# Shaping a minibinder to a bacterial DUF3168 protein

A phenylalanine in a loop is the only aromatic residue at this site on a bacterial DUF3168 domain-containing protein. Around the site, charged side chains border strands rich in small and aliphatic residues. The binder is a helical protein of 81 residues.

Target: MEGTISDALEKVREALEGSGGLAESLEALRASYPIPLTDWQETRVEIARAPAEMEEKSRTLKYPRYSIAVEKIQNGRDERFRRFSGTLKVAVEIRVSQDRLDGITESLYWHVDAVRDVIERKAGCLSEGLVLTGEYEVQVEGVKKGGLNFLQSAKVVCPVLMSRR

Starting binder: SFLFDQIAKNFKDDDSDYEKVVEIAREVLSGKGKASKENIKILEKMIKKLEKKLEDGTSPDPDLTDDNILLLRALLEIAQN

The two are predicted to dock like this:
Amino acid sequence: MEGTISDALEKVREALEGSGGLAESLEALRASYPIPLTDWQETRVEIARAPAEMEEKSRTLKYPRYSIAVEKIQNGRDERFRRFSGTLKVAVEIRVSQDRLDGITESLYWHVDAVRDVIERKAGCLSEGLVLTGEYEVQVEGVKKGGLNFLQSAKVVCPVLMSRR
Amino acid sequence: SFLFDQIAKNFKDDDSDYEKVVEIAREVLSGKGKASKENIKILEKMIKKLEKKLEDGTSPDPDLTDDNILLLRALLEIAQN
């Protein structure tokens, strides 16, 4: 078991993409709501490596898009029997795009709710020395217009407790 | 959630302190929200007890003890918010 940031991000990605993850949460939301959720293509989660703006300009993109990155690392240093004990603030970013303004924010909220559902259900040990608390904070950005399409994003920021002996 | 299942599994020994921790976890994680000040102190005392075992080298399974500390810290964070 590694106490690396990269390993922690992979475990979060697996929690979102894997069994009991986003696909299951989206199906449950579709079943619970009387208004059809806009179709989604994939629940693939990317680990962010470059500024999203640069990536978007260089490729044909599918929406919705989910990506994760670490926003903040807090080292506890209170425990001299460990090499590291602290908290990672992992942001799950969701982006939606469509050619109509009507409904874009509702579509975004449905995907945010799916991410929230996974975080709540999978709270606990993701692996040895890595615990998802099940808490989160949601940050919703305003709608942007990029040519003929509208874009909107949100972040679900969740604490992950990490310990390395 | 996995959190309750893991706490219940890891603190299942016939120990009154463990039984109380599991009961607190059931109450907090079943949606009742914040825990009483007394229950918060119970969780904090258990965390300190486990940390002492790691510090003193008396834990029979230090990796499991460390995971249990992390689980209780997650529970404590939820119980206080």
């Amino acid at each position: 078991m590694e106490g690396t940031i990269s390993d922690a991000l992979e475990k979060v990605r697996e929690a979102l993409e894997g069994s009991g993850g986003l696909a299951e949460s989206l199906e449950a939301l579709r079943a619970s709501y009387p208004i059809p959720l806009t179709d989604w293509q994939e629940t693939r989660v990317e680990i962010a490596r470059a500024p999203a703006e640069m990536e978007e300009k260089s490729r044909t993109l599918k929406y919705p898009r989910y990506s994760i990155a670490v926003e903040k690392i807090q080292n506890g240093r209170d425990e001299r029997f460990r090499r590291f004990s602290g908290t990672l603030k992992v942001a799950v970013e969701i982006r939606v795009s469509q050619d109509r303004l009507d409904g874009i924010t509702e579509s975004l909220y449905w995907h945010v709710d799916a991410v929230r559902d996974v975080i709540e259900r999978k709270a606990g040990c993701l692996s040895e020395g890595l615990v998802l608390t099940g808490e989160y904070e949601v940050q919703v950005e305003g709608v942007k217009k990029g040519g003929l399409n509208f874009l909107q994003s949100a972040k679900v920021v969740c604490p992950v407790l990490m310990s390395r002996r | 959630s996995f959190l309750f299942d893991q706490i219940a599994k890891n603190f299942k020994d016939d120990d009154s302190d463990y039984e109380k921790v599991v009961e607190i976890a059931r109450e907090v994680l079943s949606g009742k929200g914040k825990a009483s000040k007394e229950n918060i102190k119970i969780l904090e005392k258990m965390i300190k007890k486990l940390e002492k075992k790691l510090e003193d080298g008396t834990s029979p399974d230090p990796d499991l003890t460390d995971d249990n500390i992390l689980l209780l810290r997650a529970l404590l964070e939820i119980a206080q918010n």

All structures and binding outcomes here are computed, not measured. Each trial makes one or two swaps in the binder and is compared with the best design so far.

## The ends of the interface

Trial 1 puts arginine in place of Glu77, which lies in helix 4 near the like charge of target Glu135. Predicted recognition of the target is poorer than in the starting design. The variant has no reliable pose, so contacts cannot explain why a seemingly complementary charge loses.

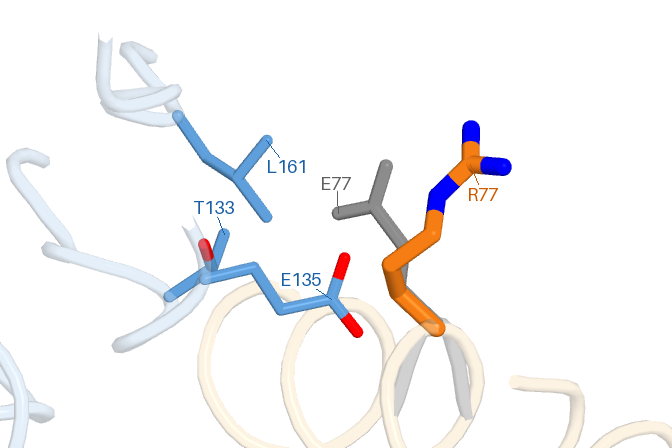
Arginine in place of Glu77, overlaid on the earlier pose near target Thr133, Glu135 and Leu161, with the old side chain gray, the new one orange and target residues blue. These views use one predicted model apiece and draw its polar contacts as dashes; the text goes by what most predictions agree on, which may be fewer bonds.

Trial 2 puts glutamine in place of Phe2, which rests against target Lys122 from helix 1 and forms backbone hydrogen bonds with target Arg121 and Ala123. The variant is predicted to perform far better and is carried forward. Gln2 keeps the backbone bonds but leaves Lys122. A polar side chain may suit this charged edge better than a ring, though no new contact accounts for the gain.

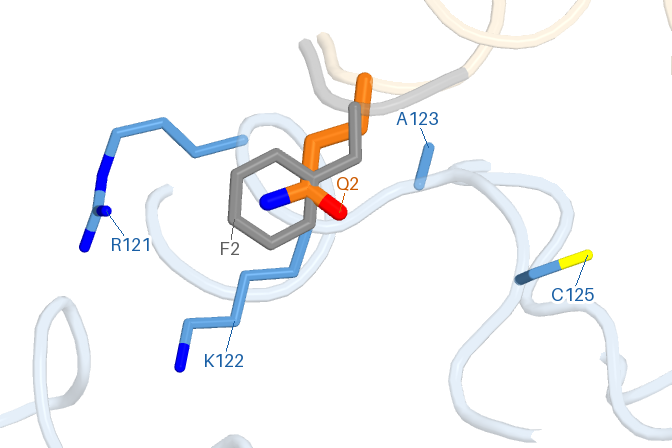
Glutamine in place of Phe2, beside target Arg121, Lys122 and Ala123.

## The charged border

Trial 3 puts serine in place of Arg73, which forms a salt bridge with target Glu79, and aspartate in place of Glu77, near target Glu135. The computed outcome is a decline in binding. Ser73 only grazes target Leu161, and Asp77 still faces a like charge. The pair gives up an attraction without relieving a repulsion, which may explain the loss.

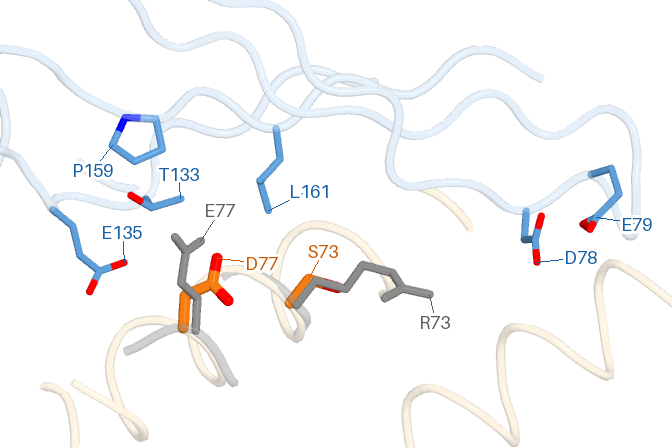
Serine in place of Arg73 and aspartate in place of Glu77, near target Glu79, Glu135 and Leu161.

Trial 4 puts alanine in place of Glu51 and aspartate in place of Glu55. Both helix 3 glutamates lie against target Phe81, and Glu51 is also near target Glu79. The swaps produce weaker predicted binding. Ala51 makes no lasting contact, Asp55 just brushes target Arg80, and binder Leu54 loses Phe81 too. The shorter side chains probably leave the ring uncovered.

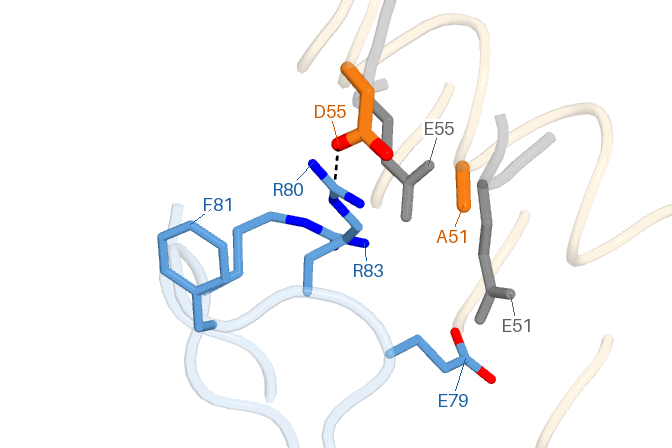
Alanine in place of Glu51 and aspartate in place of Glu55, near target Glu79, Arg80 and Phe81.

Trial 5 puts asparagine in place of Asp66 and alanine in place of Arg73. Asp66 pairs with target Arg82, hydrogen-bonds to Ser163 and touches Arg165, while Arg73 pairs with target Glu79. This binder is expected to engage the target about as tightly as the best design so far, which stays. Asn66 retains the Ser163 and Arg165 contacts, and Ala73 skims target Leu161. Both salt bridges vanish, suggesting that they contribute little overall.

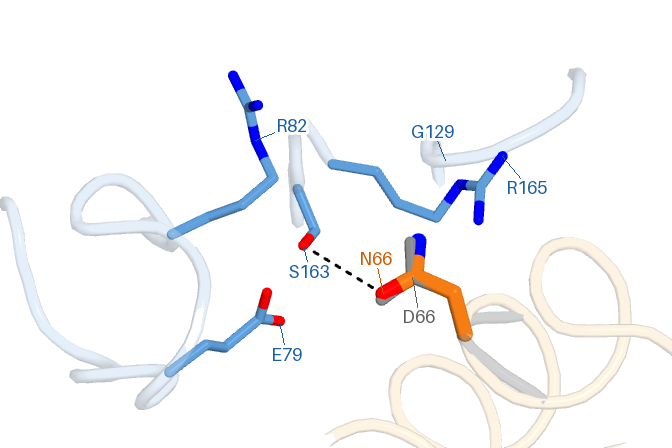
Asparagine in place of Asp66, near target Arg82, Ser163 and Arg165.

## Helices 1 and 4 along the strands

Trial 6 puts tyrosine in place of Leu3 and aspartate in place of Glu77, the neighbor of target Glu135. Leu3 sits against target Ala123 and Gly124, with a backbone hydrogen bond to Ala123. The variant is predicted to bind far worse, and no dependable pose emerges. Tyrosine may be too bulky so near the target's backbone, but Asp77 could share responsibility.

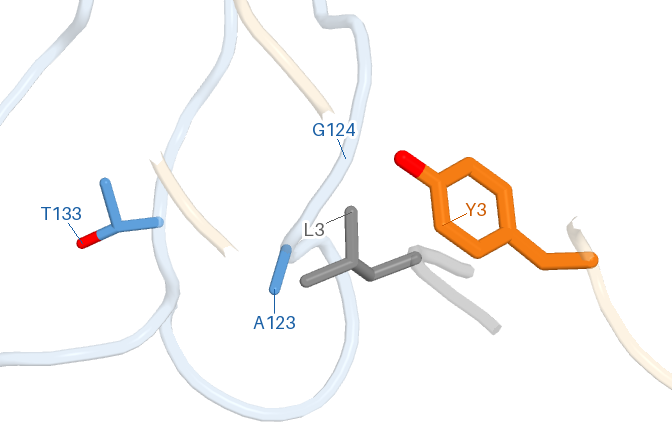
Tyrosine in place of Leu3, overlaid on the earlier pose near target Ala123, Gly124 and Thr133.

Trial 7 puts glutamate in place of Lys53, which has no steady target contact, and arginine in place of Glu77, still near target Glu135. Predicted recognition improves, and both swaps are kept. Glu53 stays off the interface, while Arg77 forms a salt bridge with target Glu135 and lies against Pro159 and Leu161. Turning repulsion into attraction plausibly helps. Yet the same arginine lost in trial 1, so any benefit seems to depend on Gln2, Glu53 or both.

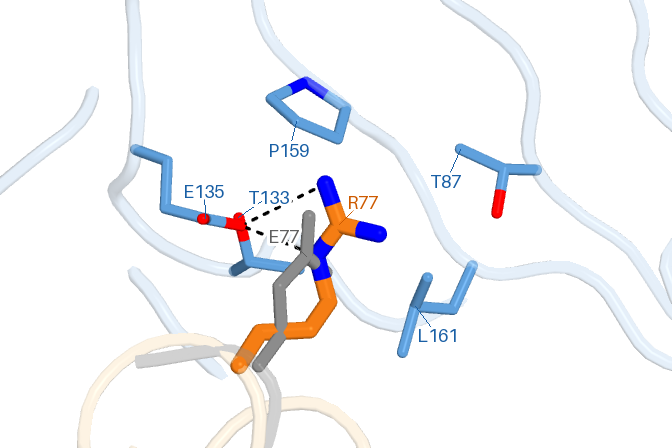
Arginine in place of Glu77, beside target Glu135, Pro159 and Leu161.

Trial 8 puts lysine in place of Arg73, which now lies against the target's own Arg77, a like charge. The variant's modelled performance is on par with the best design so far, and it is not adopted. Lys73 sits near target Arg82, apparently trading one positive neighbor for another.

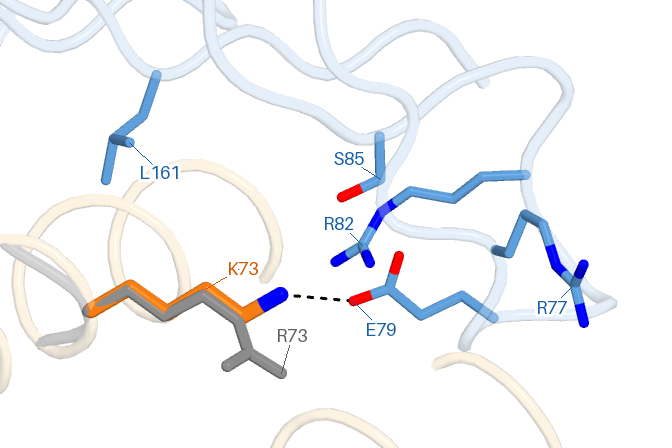
Lysine in place of Arg73, near target Arg77, Glu79 and Arg82.

Trial 9 puts asparagine in place of Asp67 and glutamine in place of Asn81. Asp67 touches target Cys125 and the like-charged Glu128 and hydrogen-bonds to the backbone of Gly129. Asn81, at the binder's tail, hydrogen-bonds to target Glu135. The computed outcome is an improvement, and both swaps are carried forward. Both hydrogen bonds survive, and binder Arg73 gains one to target Ser85. Removing the charge beside Glu128 is a plausible cause, though neither swap is tested alone.

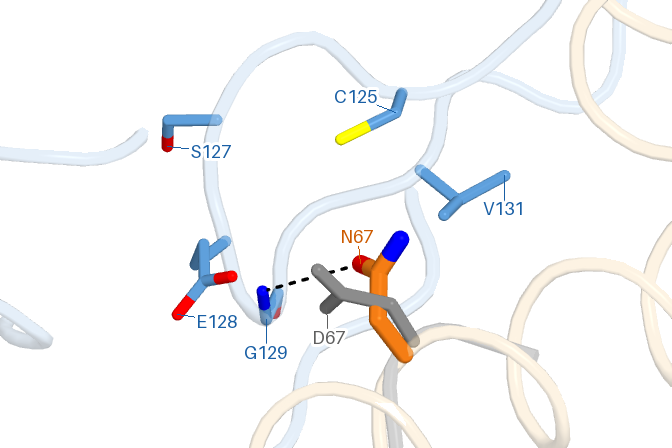
Asparagine in place of Asp67, near target Cys125, Glu128 and Gly129.

Trial 10 puts valine in place of Ile69, which grazes target Arg82, and leucine in place of Arg77, the partner of target Glu135, Pro159 and Leu161. The swaps produce much weaker predicted binding. Val69 makes the same faint contact. Leu77 touches target Thr133, Glu135 and Pro159 but cannot form a salt bridge, and binder Gln81 loses its hydrogen bond. Leaving Glu135 without these polar partners is the likely cost.

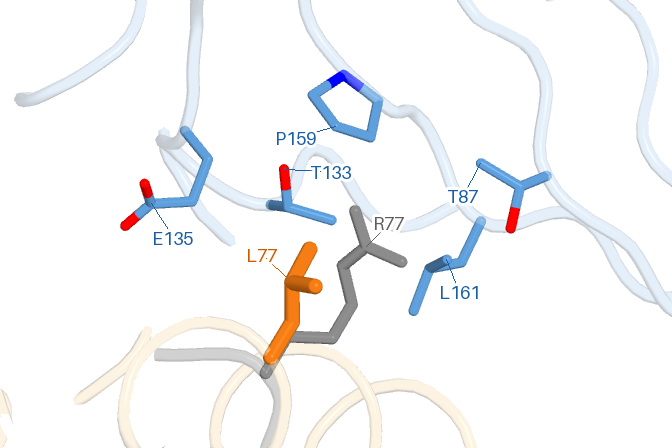
Leucine in place of Arg77, near target Thr133, Glu135 and Pro159.

## The nonpolar contacts

Trial 11 puts tryptophan in place of Leu3, which meets target Ala123 and Gly124, and methionine in place of Leu54, which rests on target Phe81. This binder is expected to engage the target far less tightly. Its pose is uncertain. Crowding by a large ring at position 3 would fit trial 6, although Met54 may contribute.

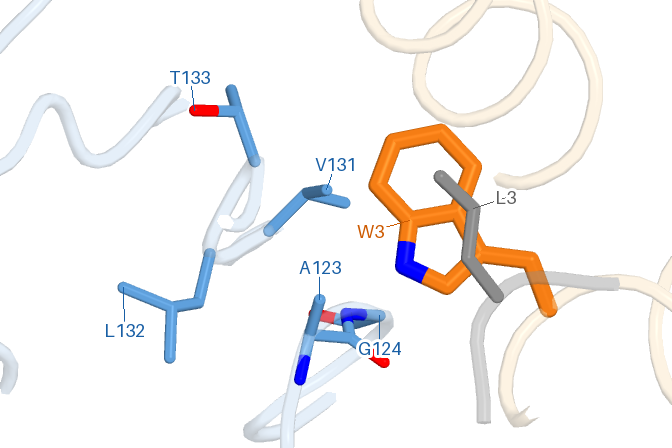
Tryptophan in place of Leu3, near target Ala123, Gly124 and Val131.

Trial 12 puts tyrosine in place of Leu70, which nestles among target Gly129, Val131, Leu161 and Ser163. The variant is predicted to bind far worse and has no convincing pose. Here the loss belongs to a single swap. The patch probably fits leucine's shape too closely to accept a long, rigid ring.

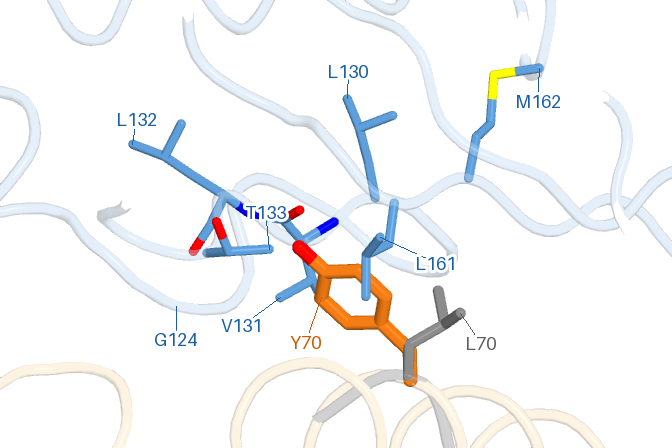
Tyrosine in place of Leu70, overlaid on the earlier pose near target Val131 and Leu161.

Trial 13 puts phenylalanine in place of Leu3, beside target Ala123 and Gly124, and glutamate in place of Ala74, which touches target Thr133. Predicted recognition is far poorer. Phe3 makes only glancing contacts, and the backbone hydrogen bonds of binder positions 2 and 3 disappear. Glu74 still touches Thr133 but brings a like charge near target Glu135. Displacement of helix 1 and charge repulsion could both matter.

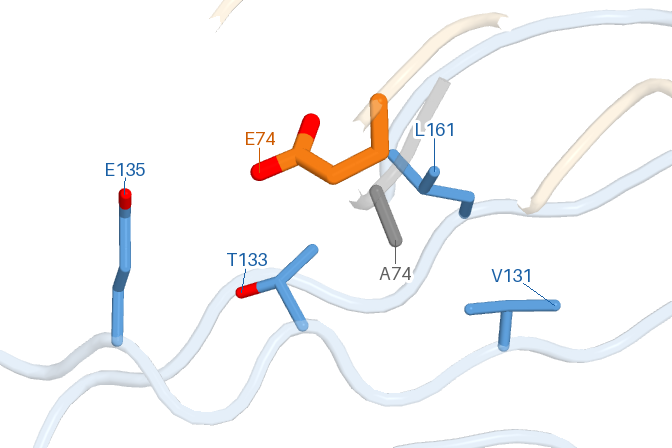
Glutamate in place of Ala74, near target Thr133 and Glu135.

Trial 14 puts histidine in place of Ser1, which brushes target Glu120, Arg121 and Ala123, and leucine in place of Ala74, against target Thr133. The variant's modelled performance is far worse, with no trustworthy pose. Leucine may hold helix 4 away from the strand, but the histidine's effect cannot be separated.

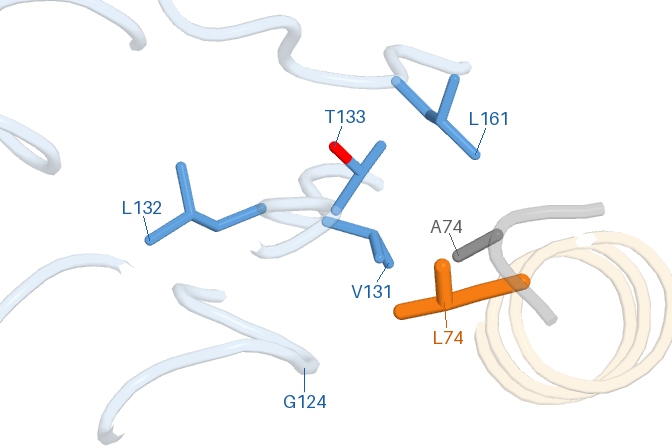
Leucine in place of Ala74, near target Val131, Thr133 and Leu161.

Trial 15 puts isoleucine in place of Leu70 and phenylalanine in place of Leu71. Both leucines touch target Val131, and Leu70 also reaches Gly129, Leu161 and Ser163. The computed outcome is a steep decline, and the pose is unresolved. Both replacements are hydrophobic, suggesting that shape matters here as well.

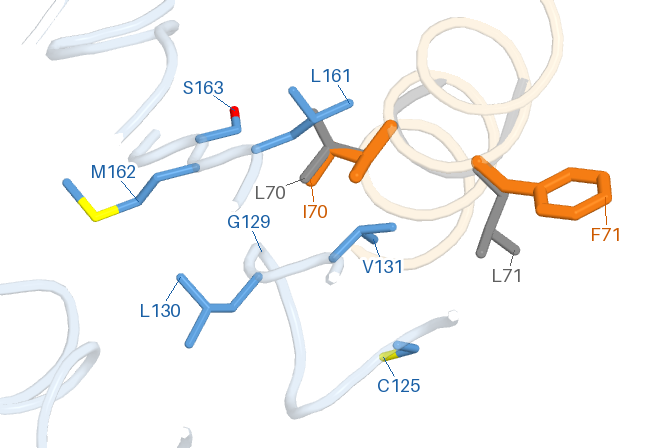
Isoleucine in place of Leu70 and phenylalanine in place of Leu71, overlaid on the earlier pose near target Val131 and Leu161.

Trial 16 puts glycine in place of Asp63 and isoleucine in place of Ala74, the contact for target Thr133. Asp63 pairs with target Arg165 and lies against the like-charged Glu128. The swaps produce much weaker predicted binding, without a reliable pose. Position 74 again seems short of room, though glycine also removes a salt bridge and may loosen the helix.

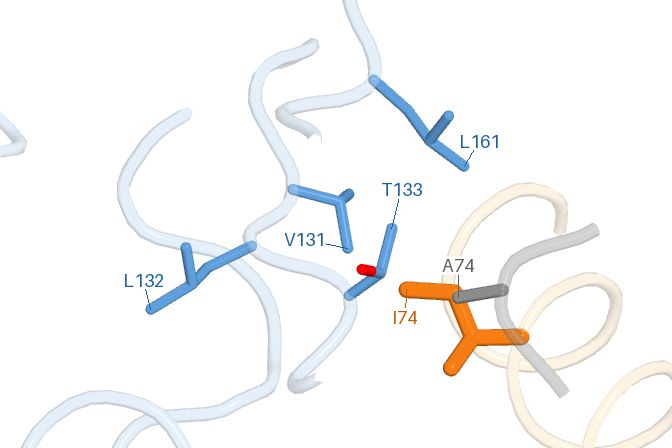
Isoleucine in place of Ala74, near target Val131, Thr133 and Leu161.

Trial 17 puts tyrosine in place of Leu70, in the patch around target Val131, and glutamine in place of Arg73, which pairs with target Glu79, hydrogen-bonds to Ser85 and lies near Arg82. This binder is expected to engage the target far less tightly, and its pose is undetermined. Trial 12 suggests that the tyrosine is enough to explain the loss.

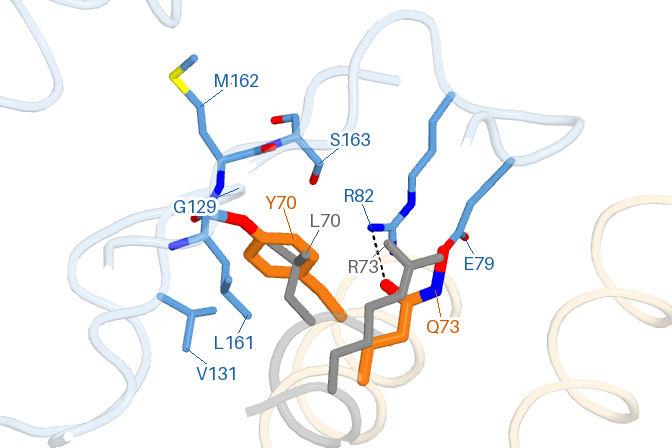
Tyrosine in place of Leu70 and glutamine in place of Arg73, near target Glu79, Val131 and Leu161.

## What the target asks of a binder

The best design overall comes from trial 9 and carries Gln2, Glu53, Asn67, Arg77 and Gln81. Its modelled interface is confident, and its predicted binding is far better than at the start.

Final binder: SQLFDQIAKNFKDDDSDYEKVVEIAREVLSGKGKASKENIKILEKMIKKLEKELEDGTSPDPDLTDNNILLLRALLRIAQQ

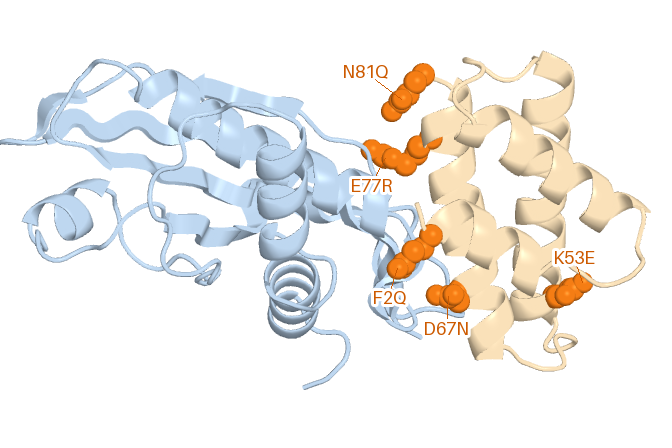
The whole final complex, with the target pale blue, the binder pale orange and side chains that differ from the start as orange spheres.

The predictions favor a closely fitted nonpolar center: binder Leu70 and Leu71 on target Val131, Leu3 against target Gly124, and a small Ala74 against target Thr133. The evidence is firmest for Leu70, since the others change only in paired swaps.

Around that center, they favor glutamine at binder position 2, with positions 2 and 3 hydrogen-bonded to the target's backbone, and side chains at 51, 54 and 55 long enough to cover target Phe81 or flank it. A neutral Asn67 appears to suit the loop at target Glu128 and Gly129. Arg77 and Gln81 supply partners for target Glu135, although the arginine is favored only alongside other swaps. Binder positions 66 and 73 look more tolerant.

The predictions argue against aromatic rings at binder positions 3 and 70, anything larger than alanine at 74, shortening the side chains beside target Phe81, and leaving target Glu135 without a polar partner.